# An antibody Fv against a YlxR family protein

The starting design is an antibody Fv, a pair of heavy and light variable domains, modelled on a YlxR family protein from Eubacteriales.

Target sequence: MIYLEMTKNKTFERKCVACRSFHNKYEMLRLAKTEEGVFIDKDQKIQGRGSYVCNNEECINHAIEKNLFKKSLKCNIDNETLEELRNVKKE

Starting design: VH: QVQLQQSGPRLVRPSQTLSLTCAISGDSISEFANQWSWIRQSPSRGLEWLGRTYSVSSWHNDYAVSVKSRITVNPDTSRNQFTLQLNSVTPEDTALYYCAREDKAKEGFGIWGQGTLVTVSS VL: QSALTQPASVSGSPGQSITISCTGTSSDLEDSDDVSWYQQHPDKAPKVLLYEVSKRASGVSSRFSGSKSGNTASLTISGLQAEDQADYHCSSVTRNNEYVFGGGTKLTVL

Structure prediction before any mutation:
């Protein structure tokens, strides 16, 4: 309650591309756009435009099935990257 | 065609619980990306979003700060409906109550129920 | 009290353009990309016109357009018609995942 409200500022909150709700970014997965392509940013340190998804199977699958990262990052995402994203939850 | 049909009492006494039901046809309450809300409207406060329920891996609720100590929104997947419970009502809770579906990809509240005017009075 | 501020009324003549403003705080409006506008005729539920600031909902006339600058969002209705006479509401989604609405604007077509 009070702690949740105290952590809800734009520095630490990002909108999930799938469920469209704001959550703490460190509870989410980030894809980062670079000049060399789009990569899964496990440490959330890659500079550039990013897109976030809740770290759960339903949100991840929805984002992939509806091409939501392409819309959010305004570029195509390699199938290898999307397949890697489907499997991150296992690790 | 998606439709929302509301039901519930139209007169509630102060201090009691206001309970409304929204039945969904043409869509599943469990459909990912759709979120199910209650919104009320009064002359003094205009439109006021109260809360929602939605399914993402599990059921979640978000409630407006102004009512979150008194509100519960419950899904009922077996009946494909959701309910509003607002506890400890006062005459200030008199309003036209709507249920609404937030469309996929946050395209706003595109589907609304018919509205239920609830009066809180002795 | 509404989180977003709208003028109580505006008026215009057929064929003219009018603009309805919606003002809020940084957390309620300026930082939000989920600003929506609704049209409501008497005794009817609101109907979504615009979402994401400027995107028109399906079937909505191109006479309706939207913009946002700083802490103010705007709905513009061009080519005003008699049937545009209605109440208009803005809304946004806050960082707390809450929807907030403006107080509404009554548009009169003279």
């Amino acid at each position: 309650m009070i702690y949740l409200e105290m952590t809800k500022n734009k520095t630490f909150e990002r909108k999930c591309v799938a469920c469209r709700s704001f959550h703490n970014k460190y509870e989410m997965l980030r894809l980062a756009k670079t000049e060399e392509g789009v990569f899964i940013d496990k440490d959330q340190k890659i500079q550039g435009r990013g897109s976030y998804v809740c770290n759960n199977e339903e949100c991840i699958n929805h984002a992939i099935e509806k091409n939501l990262f392409k819309k959010s990052l305004k570029c195509n995402i390699d199938n290898e990257t999307l397949e890697e994203l489907r499997n991150v939850k296992k690790e | 065609q998606v439709q929302l049909q509301q039901s519930g009492p139209r007169l509630v006494r102060p201090s009691q619980t206001l309970s409304l039901t929204c039945a969904i046809s043409g869509d599943s309450i469990s459909e990912f990306a759709n979120q199910w809300s209650w919104i009320r409207q009064s002359p003094s406060r205009g439109l006021e979003w109260l809360g929602r329920t939605y399914s993402v891996s599990s059921w979640h609720n978000d409630y407006a700060v102004s009512v979150k100590s008194r509100i519960t929104v419950n899904p009922d997947t077996s009946r494909n409906q959701f309910t509003l419970q607002l506890n400890s009502v006062t005459p200030e809770d008199t309003a036209l109550y709507y249920c609404a579906r937030e469309d996929k990809a946050k395209e706003g509240f595109g589907i609304w129920g018919q509205g239920t005017l609830v009066t809180v009075s002795s | 009290q509404s989180a977003l501020t709208q003028p109580a009324s505006v008026s215009g003549s057929p064929g003219q353009s009018i603009t309805i403003s919606c003002t809020g705080t940084s957390s309620d409006l300026e930082d939000s990309d989920d600003v929506s506008w609704y049209q409501q005729h008497p005794d009817k539920a609101p109907k979504v016109l615009l979402y994401e600031v400027s995107k028109r909902a399906s079937g909505v006339s191109s006479r309706f357009s939207g913009s946002k600058s700083g802490n103010t969002a705007s709905l513009t209705i061009s080519g005003l018609q008699a049937e545009d006479q209605a109440d208009y509401h803005c809304s946004s989604v806050t960082r707390n995942n809450e929807y907030v609405f403006g107080g509404g604007t009554k548009l009169t077509v003279l």

All structures and binding effects described here are computed, not measured. Residues are numbered sequentially along each chain, not by an antibody scheme.

Heavy Phe32, in CDR-H1, rests against target Ala18 and the helical residues Glu58, Cys59 and His62, while heavy Gln35 hydrogen-bonds to the backbone of target Cys19. Light Asp34 forms salt bridges with target Lys15 and Arg20, and light Glu52 also pairs with that arginine. In CDR-L3, light Arg95 and Asn97 meet a target strand at Phe22.

Each step mutates the parent, meaning the best design so far, and is compared with it.

## CDR-H1 and the surrounding loops

Step 1 puts serine in place of heavy Phe32 and glutamate in place of heavy Ala105. Against the parent, the variant ranks lower for predicted binding. Serine cannot reproduce the ring's broad contact with the target helix, while Ala105, in CDR-H3, has no steady contact to lose. The variant cannot be placed reliably, however, and this step does not separate the mutations.

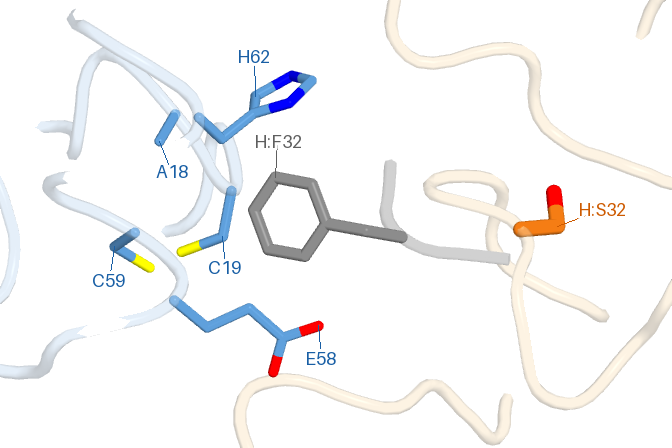
Serine in place of heavy Phe32, overlaid on the parent's pose near target Ala18, Glu58, Cys59 and His62, with the old side chain gray, the new one orange and target residues blue. Each close-up shows one of several predicted models, with close polar atoms joined by dashes; the text goes by what most predictions agree on, which may be fewer bonds.

In step 2, aspartate in place of light Glu30 is predicted to leave binding about as strong as before. This CDR-L1 side chain shortens but keeps its charge, and neither version holds on to the target. The parent stays.

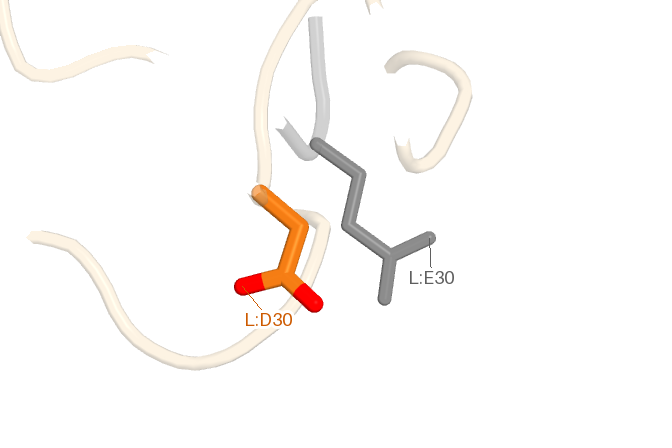
Aspartate in place of light Glu30, with no target residue near enough to draw.

Were the binder to take arginine in place of heavy Phe32 and tyrosine in place of heavy Ser55, as in step 3, the predicted result would be weaker binding. Ser55, in CDR-H2, has no lasting target contact, and the variant's position is uncertain. A flexible, charged arginine may be a poor substitute for a flat ring, even near target Glu58, though the tyrosine could also contribute.

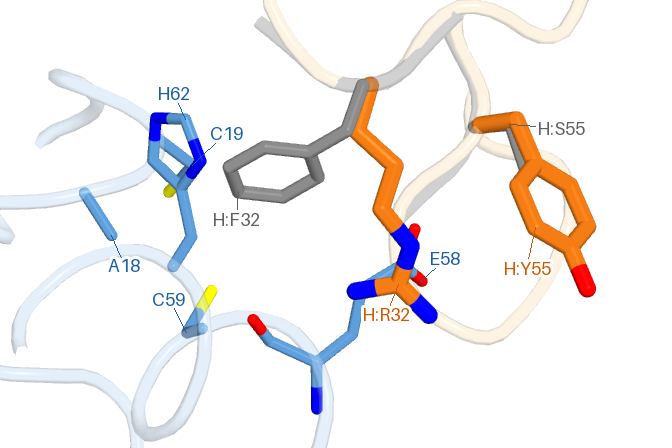
Arginine in place of heavy Phe32 and tyrosine in place of heavy Ser55, overlaid on the parent's pose near target Ala18, Glu58, Cys59 and His62.

Step 4 examines alanine in place of heavy Phe32 alone. Predicted binding is diminished. No dependable pose emerges, but removing the ring is evidently costly by itself, probably because a methyl group covers so little of the target helix. The starting design remains the parent.

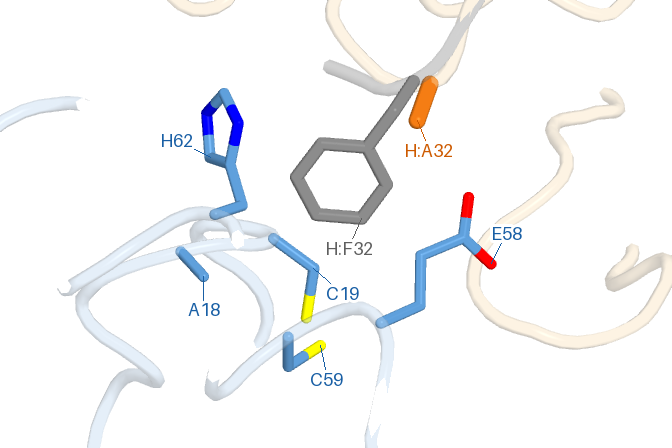
Alanine in place of heavy Phe32, overlaid on the parent's pose near target Ala18, Glu58, Cys59 and His62.

## The edges of CDR-L3 and CDR-H2

For step 5, tyrosine in place of light Asn96, the computed change in binding is an increase. The asparagine has no steady partner, whereas tyrosine just reaches target Lys8 and Lys10. Elsewhere, heavy Ala33 settles against target Cys19, and light Asn97 loses its packing with target Ser21. Aromatic rings can lie favorably along lysine side chains, but such faint contact explains the gain only in part. This variant becomes the parent.

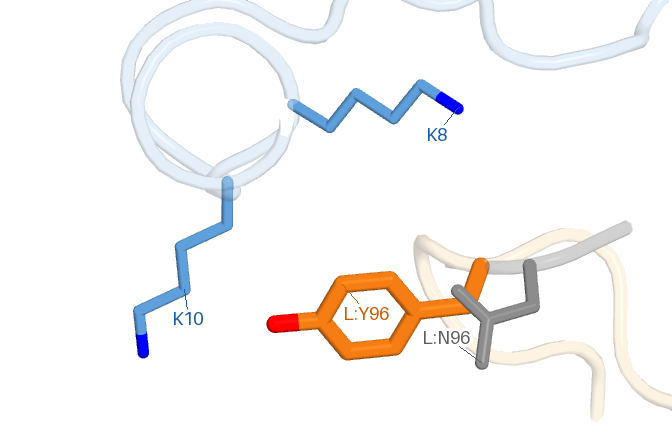
Tyrosine in place of light Asn96, with target Lys8 and Lys10.

Step 6, serine in place of heavy Tyr54, is classed as strongly reducing predicted affinity. This CDR-H2 tyrosine only grazes target Ser21 and His23, yet without it the complex has no reliable arrangement. The contacts do not explain so large a loss; the ring may help shape the loop. Tyrosine stays.

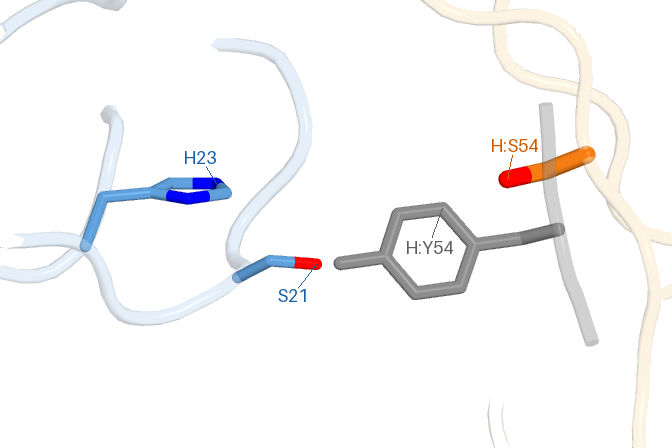
Serine in place of heavy Tyr54, with target Ser21 and His23.

## Around target Arg20 and Lys71

Step 7 places glutamate in place of heavy Lys106. Compared with the parent, it ranks far lower for predicted binding. This CDR-H3 lysine lies against target Arg20 and hydrogen-bonds to its backbone. An acid might seem a natural neighbor for arginine, but a carboxylate cannot donate a hydrogen bond to a backbone carbonyl as lysine can. That is a plausible cause, although the variant yields no trustworthy pose.

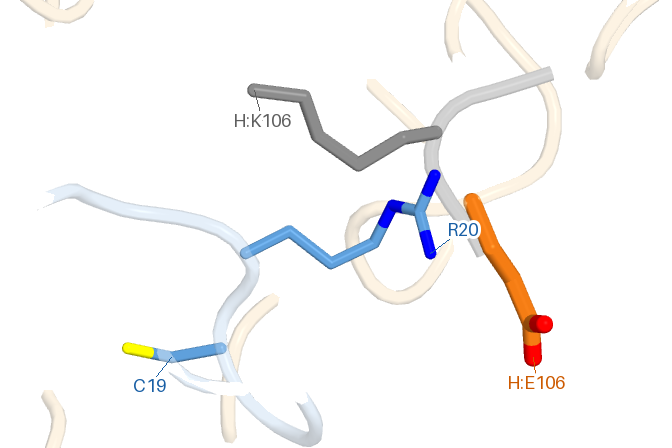
Glutamate in place of heavy Lys106, with target Cys19 and Arg20.

In step 8, aspartate in place of heavy Lys106 and glycine in place of light Leu29 are expected to make binding much weaker. Aspartate lacks both the reach and the donor group that lysine brings to target Arg20. Leu29 has no stable target contact, though glycine could loosen CDR-L1. The pose is unresolved, as is each mutation's share of the loss.

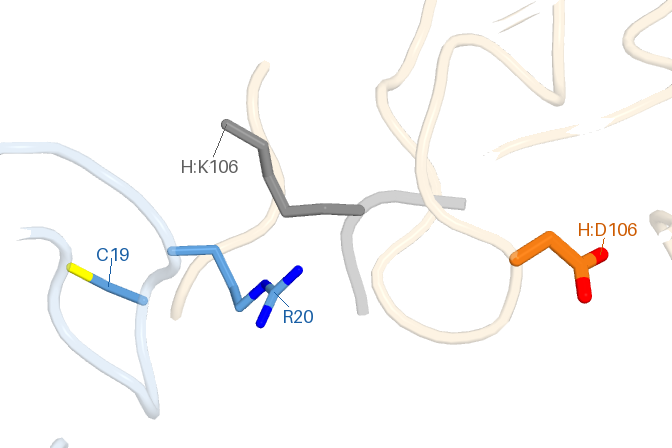
Aspartate in place of heavy Lys106, overlaid on the parent's pose near target Cys19 and Arg20.

With serine in place of heavy Tyr54 and aspartate in place of heavy Lys106, as in step 9, the binder would suffer a large predicted loss of binding. The pair removes side chains that meet target Arg20, Ser21 and His23, and no convincing pose remains. The serine is damaging alone, so the aspartate's effect cannot be read separately. The parent is still that of step 5.

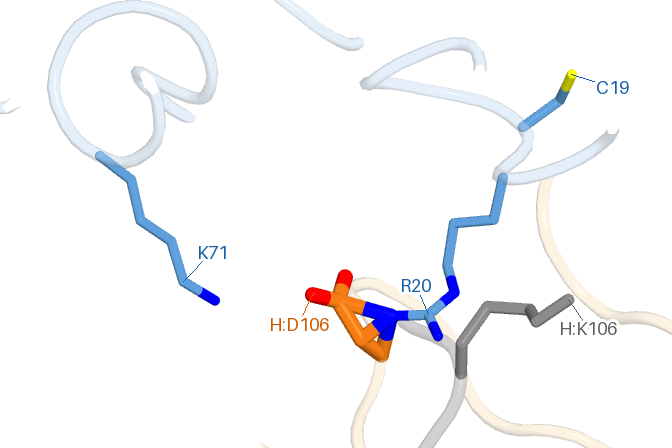
Aspartate in place of heavy Lys106, with target Cys19, Arg20 and Lys71.

Step 10 examines glutamine in place of light Lys55. Modelled binding is essentially unaffected. This CDR-L2 lysine sits close to target Lys71, another positive charge. Glutamine removes that pairing without finding a partner, and light Arg95 gains contact with target Glu13. The repulsion may be weak because both lysines can bend away into solvent. The mutation is not kept.

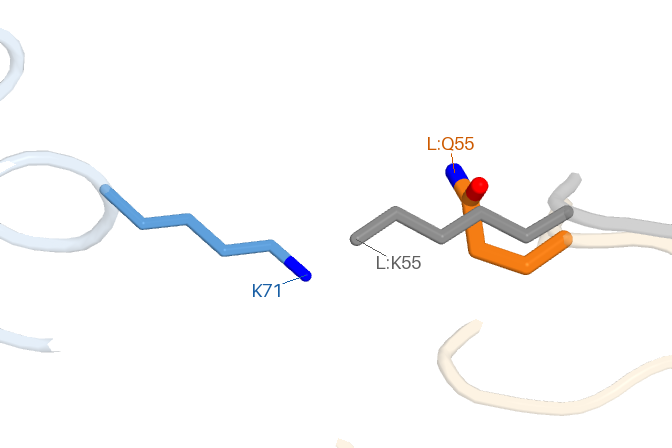
Glutamine in place of light Lys55, with target Lys71.

## The target strand from Arg20 to His23

For step 11, phenylalanine in place of heavy Tyr54 and alanine in place of light Thr94, the computed change in binding is a steep decrease. In the parent, the tyrosine brushes target Ser21 and His23, and the threonine brushes target Phe22. Each mutation removes a hydroxyl, so lost polar interactions are possible, but the variant cannot be positioned with confidence and neither mutation is isolated. Both are dropped.

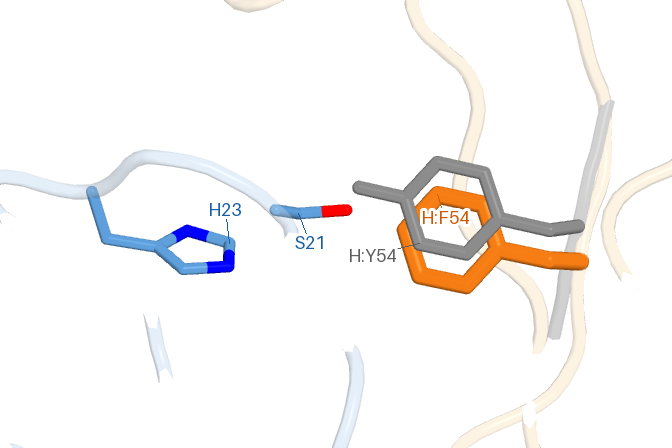
Phenylalanine in place of heavy Tyr54, with target Ser21 and His23.

Step 12, leucine in place of heavy Glu102 and glycine in place of heavy Glu107, is classed as greatly enhancing predicted affinity. Neither CDR-H3 glutamate engages the target steadily, while both replacements lightly touch target Arg20. The backbone of heavy Lys106 gains a hydrogen bond to that arginine, and heavy Phe32 loses contact with target Ala18.

Carboxylates are costly to withdraw from water without a partner, and glycine allows unusual backbone angles. Either effect could help the loop fit, so the credit belongs to the pair. Both mutations pass into the new parent.

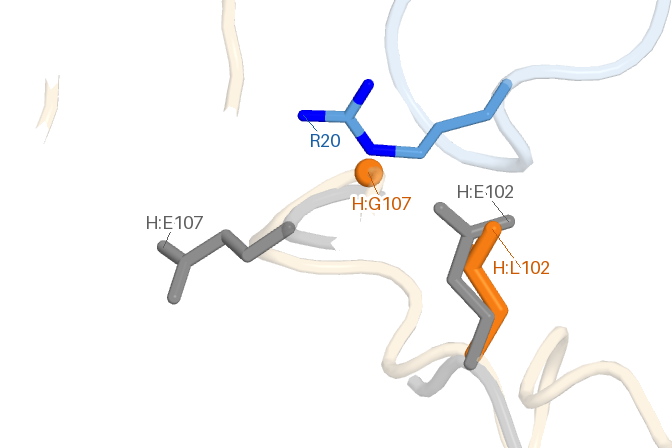
Leucine in place of heavy Glu102 and glycine in place of heavy Glu107, with target Arg20.

## The helical surface around target His62

Step 13 puts asparagine in place of heavy Phe32 and alanine in place of heavy Gly107. Beside the parent, the variant ranks far lower for predicted binding. Its placement is uncertain, but losing the ring against target Glu58, Cys59 and His62 would fit the earlier losses at this position. Alanine might also crowd or stiffen CDR-H3 near target Arg20. Neither is retained.

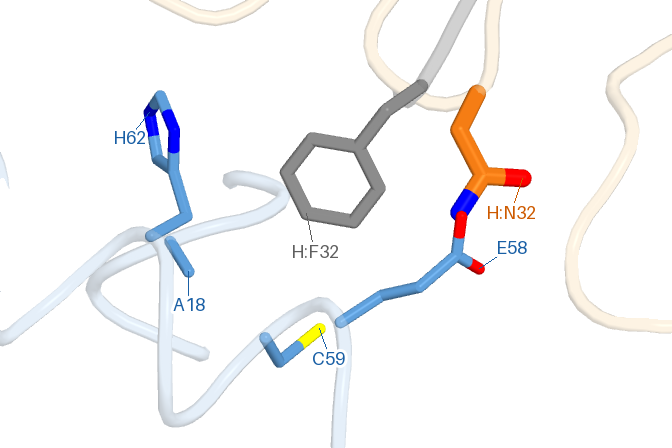
Asparagine in place of heavy Phe32, overlaid on the parent's pose near target Ala18, Glu58, Cys59 and His62.

In step 14, aspartate in place of heavy Ala105 is predicted to make binding stronger. Alanine merely skims target Arg20, whereas aspartate hydrogen-bonds to target His62 and forms a salt bridge with target Lys66. Light Glu52 also gains a bridge to target Lys71, and light Asn97 regains its packing with target Ser21. Unlike the glutamates removed in step 12, this acid has target partners, which probably explains its value. Glutamate here in step 1 came with the loss of heavy Phe32, so it says little about acids at this site. The aspartate is carried forward.

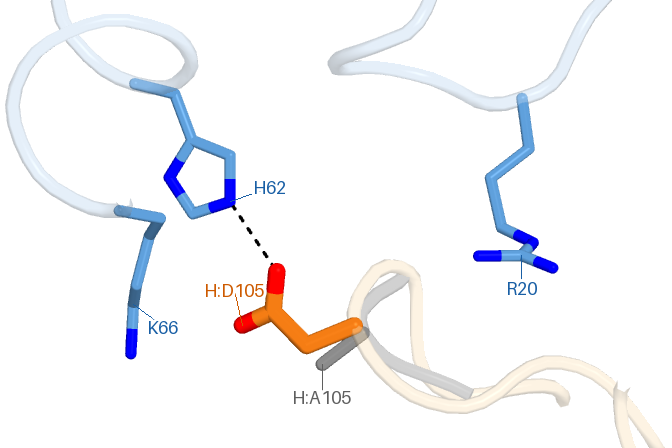
Aspartate in place of heavy Ala105, with target Arg20, His62 and Lys66.

## CDR-L3 and target Phe22

Were the binder to carry tyrosine in place of light Val93, as in step 15, predicted binding would hardly change. Both residues lie against target Phe22, and tyrosine also reaches target Lys15. However, light Glu52 loses its bridge to target Lys71, and light Arg95 and Asn97 lose their packing with target Glu13 and Ser21, respectively. Gains and losses may cancel, and valine stays.

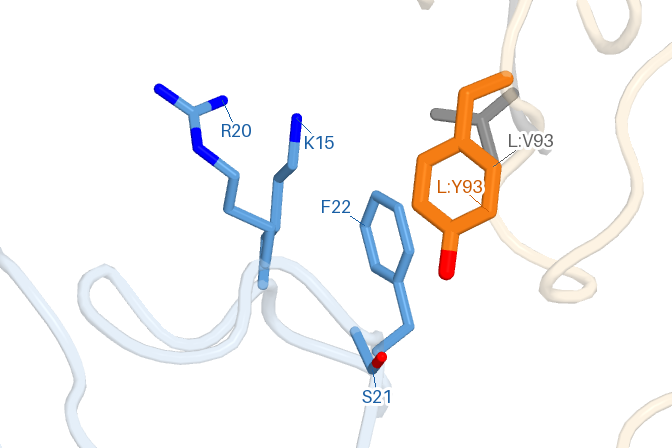
Tyrosine in place of light Val93, with target Lys15, Arg20, Ser21 and Phe22.

Step 16 examines histidine in place of heavy Gln35 with methionine in place of light Asn97. Predicted binding is greatly diminished. In this parent the glutamine only grazes target Cys19, Arg20 and Ser21; histidine bonds to the Cys19 backbone and leans on Arg20. Methionine keeps contact with target Phe22 but loses asparagine's hydrogen bond to that residue's backbone and its packing with target Ser21.

Elsewhere, heavy Tyr54 and Val56 gain packing, but heavy Arg52 loses its hydrogen bond to target Ser21, heavy Asp105 its bridge to target Lys66, and light Arg95 its contact with target Glu13. The lost polar interactions may outweigh the additions, though neither mutation can be singled out. The parent is retained.

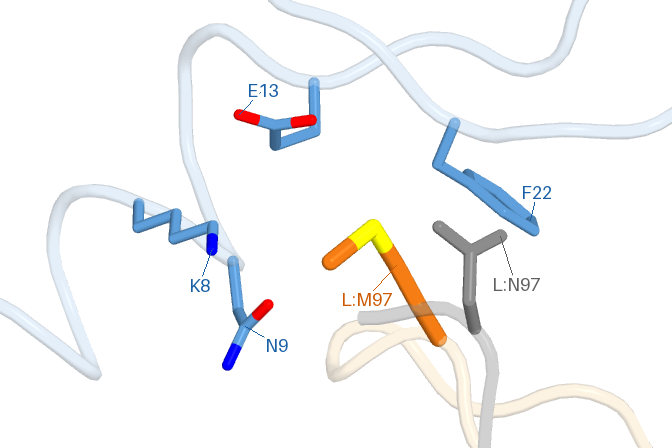
Methionine in place of light Asn97, with the parent overlaid on the new pose near target Lys8, Asn9, Glu13 and Phe22.

## The whole interface

The best design is that of step 14, carrying light Tyr96 and heavy Leu102, Asp105 and Gly107. It ranks far above the start for predicted binding, and its interface is modelled with confidence.

Final design: VH: QVQLQQSGPRLVRPSQTLSLTCAISGDSISEFANQWSWIRQSPSRGLEWLGRTYSVSSWHNDYAVSVKSRITVNPDTSRNQFTLQLNSVTPEDTALYYCARLDKDKGGFGIWGQGTLVTVSS VL: QSALTQPASVSGSPGQSITISCTGTSSDLEDSDDVSWYQQHPDKAPKVLLYEVSKRASGVSSRFSGSKSGNTASLTISGLQAEDQADYHCSSVTRYNEYVFGGGTKLTVL

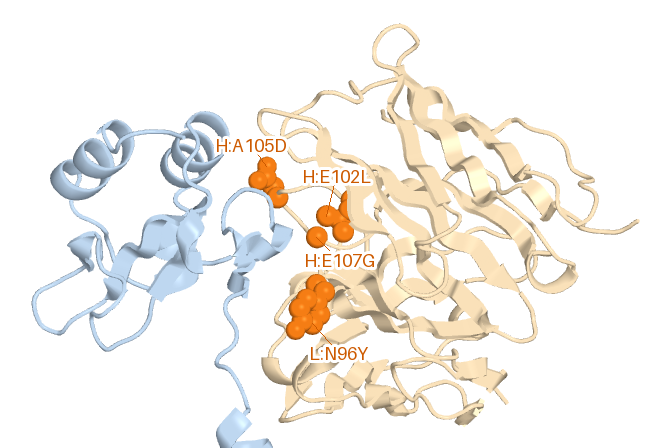
The final complex, with the target pale blue, the binder pale orange and side chains that differ from the start as orange spheres.

Against the target's helical surface, the predictions favor phenylalanine's ring at heavy 32 and aspartate at heavy 105, paired with target His62 and Lys66. They retain light Asp33, Asp34 and Glu52 as acidic partners for target Lys15, Arg20 and Lys71. Along the strand, heavy Arg52 and Tyr54 hydrogen-bond to target Ser21, while light Val93, Arg95 and Asn97 gather around target Phe22, the asparagine bonding to its backbone. Tyrosine is preferred at light 96, and CDR-H3 does best with lysine at heavy 106 and the uncharged leucine and glycine pair at heavy 102 and 107.

The predictions argue against small or polar replacements for heavy Phe32, serine at heavy 54 and an acid at heavy 106. More broadly, they favor acids where a target partner is within reach, and give little reward for added packing that comes at the expense of existing hydrogen bonds and salt bridges.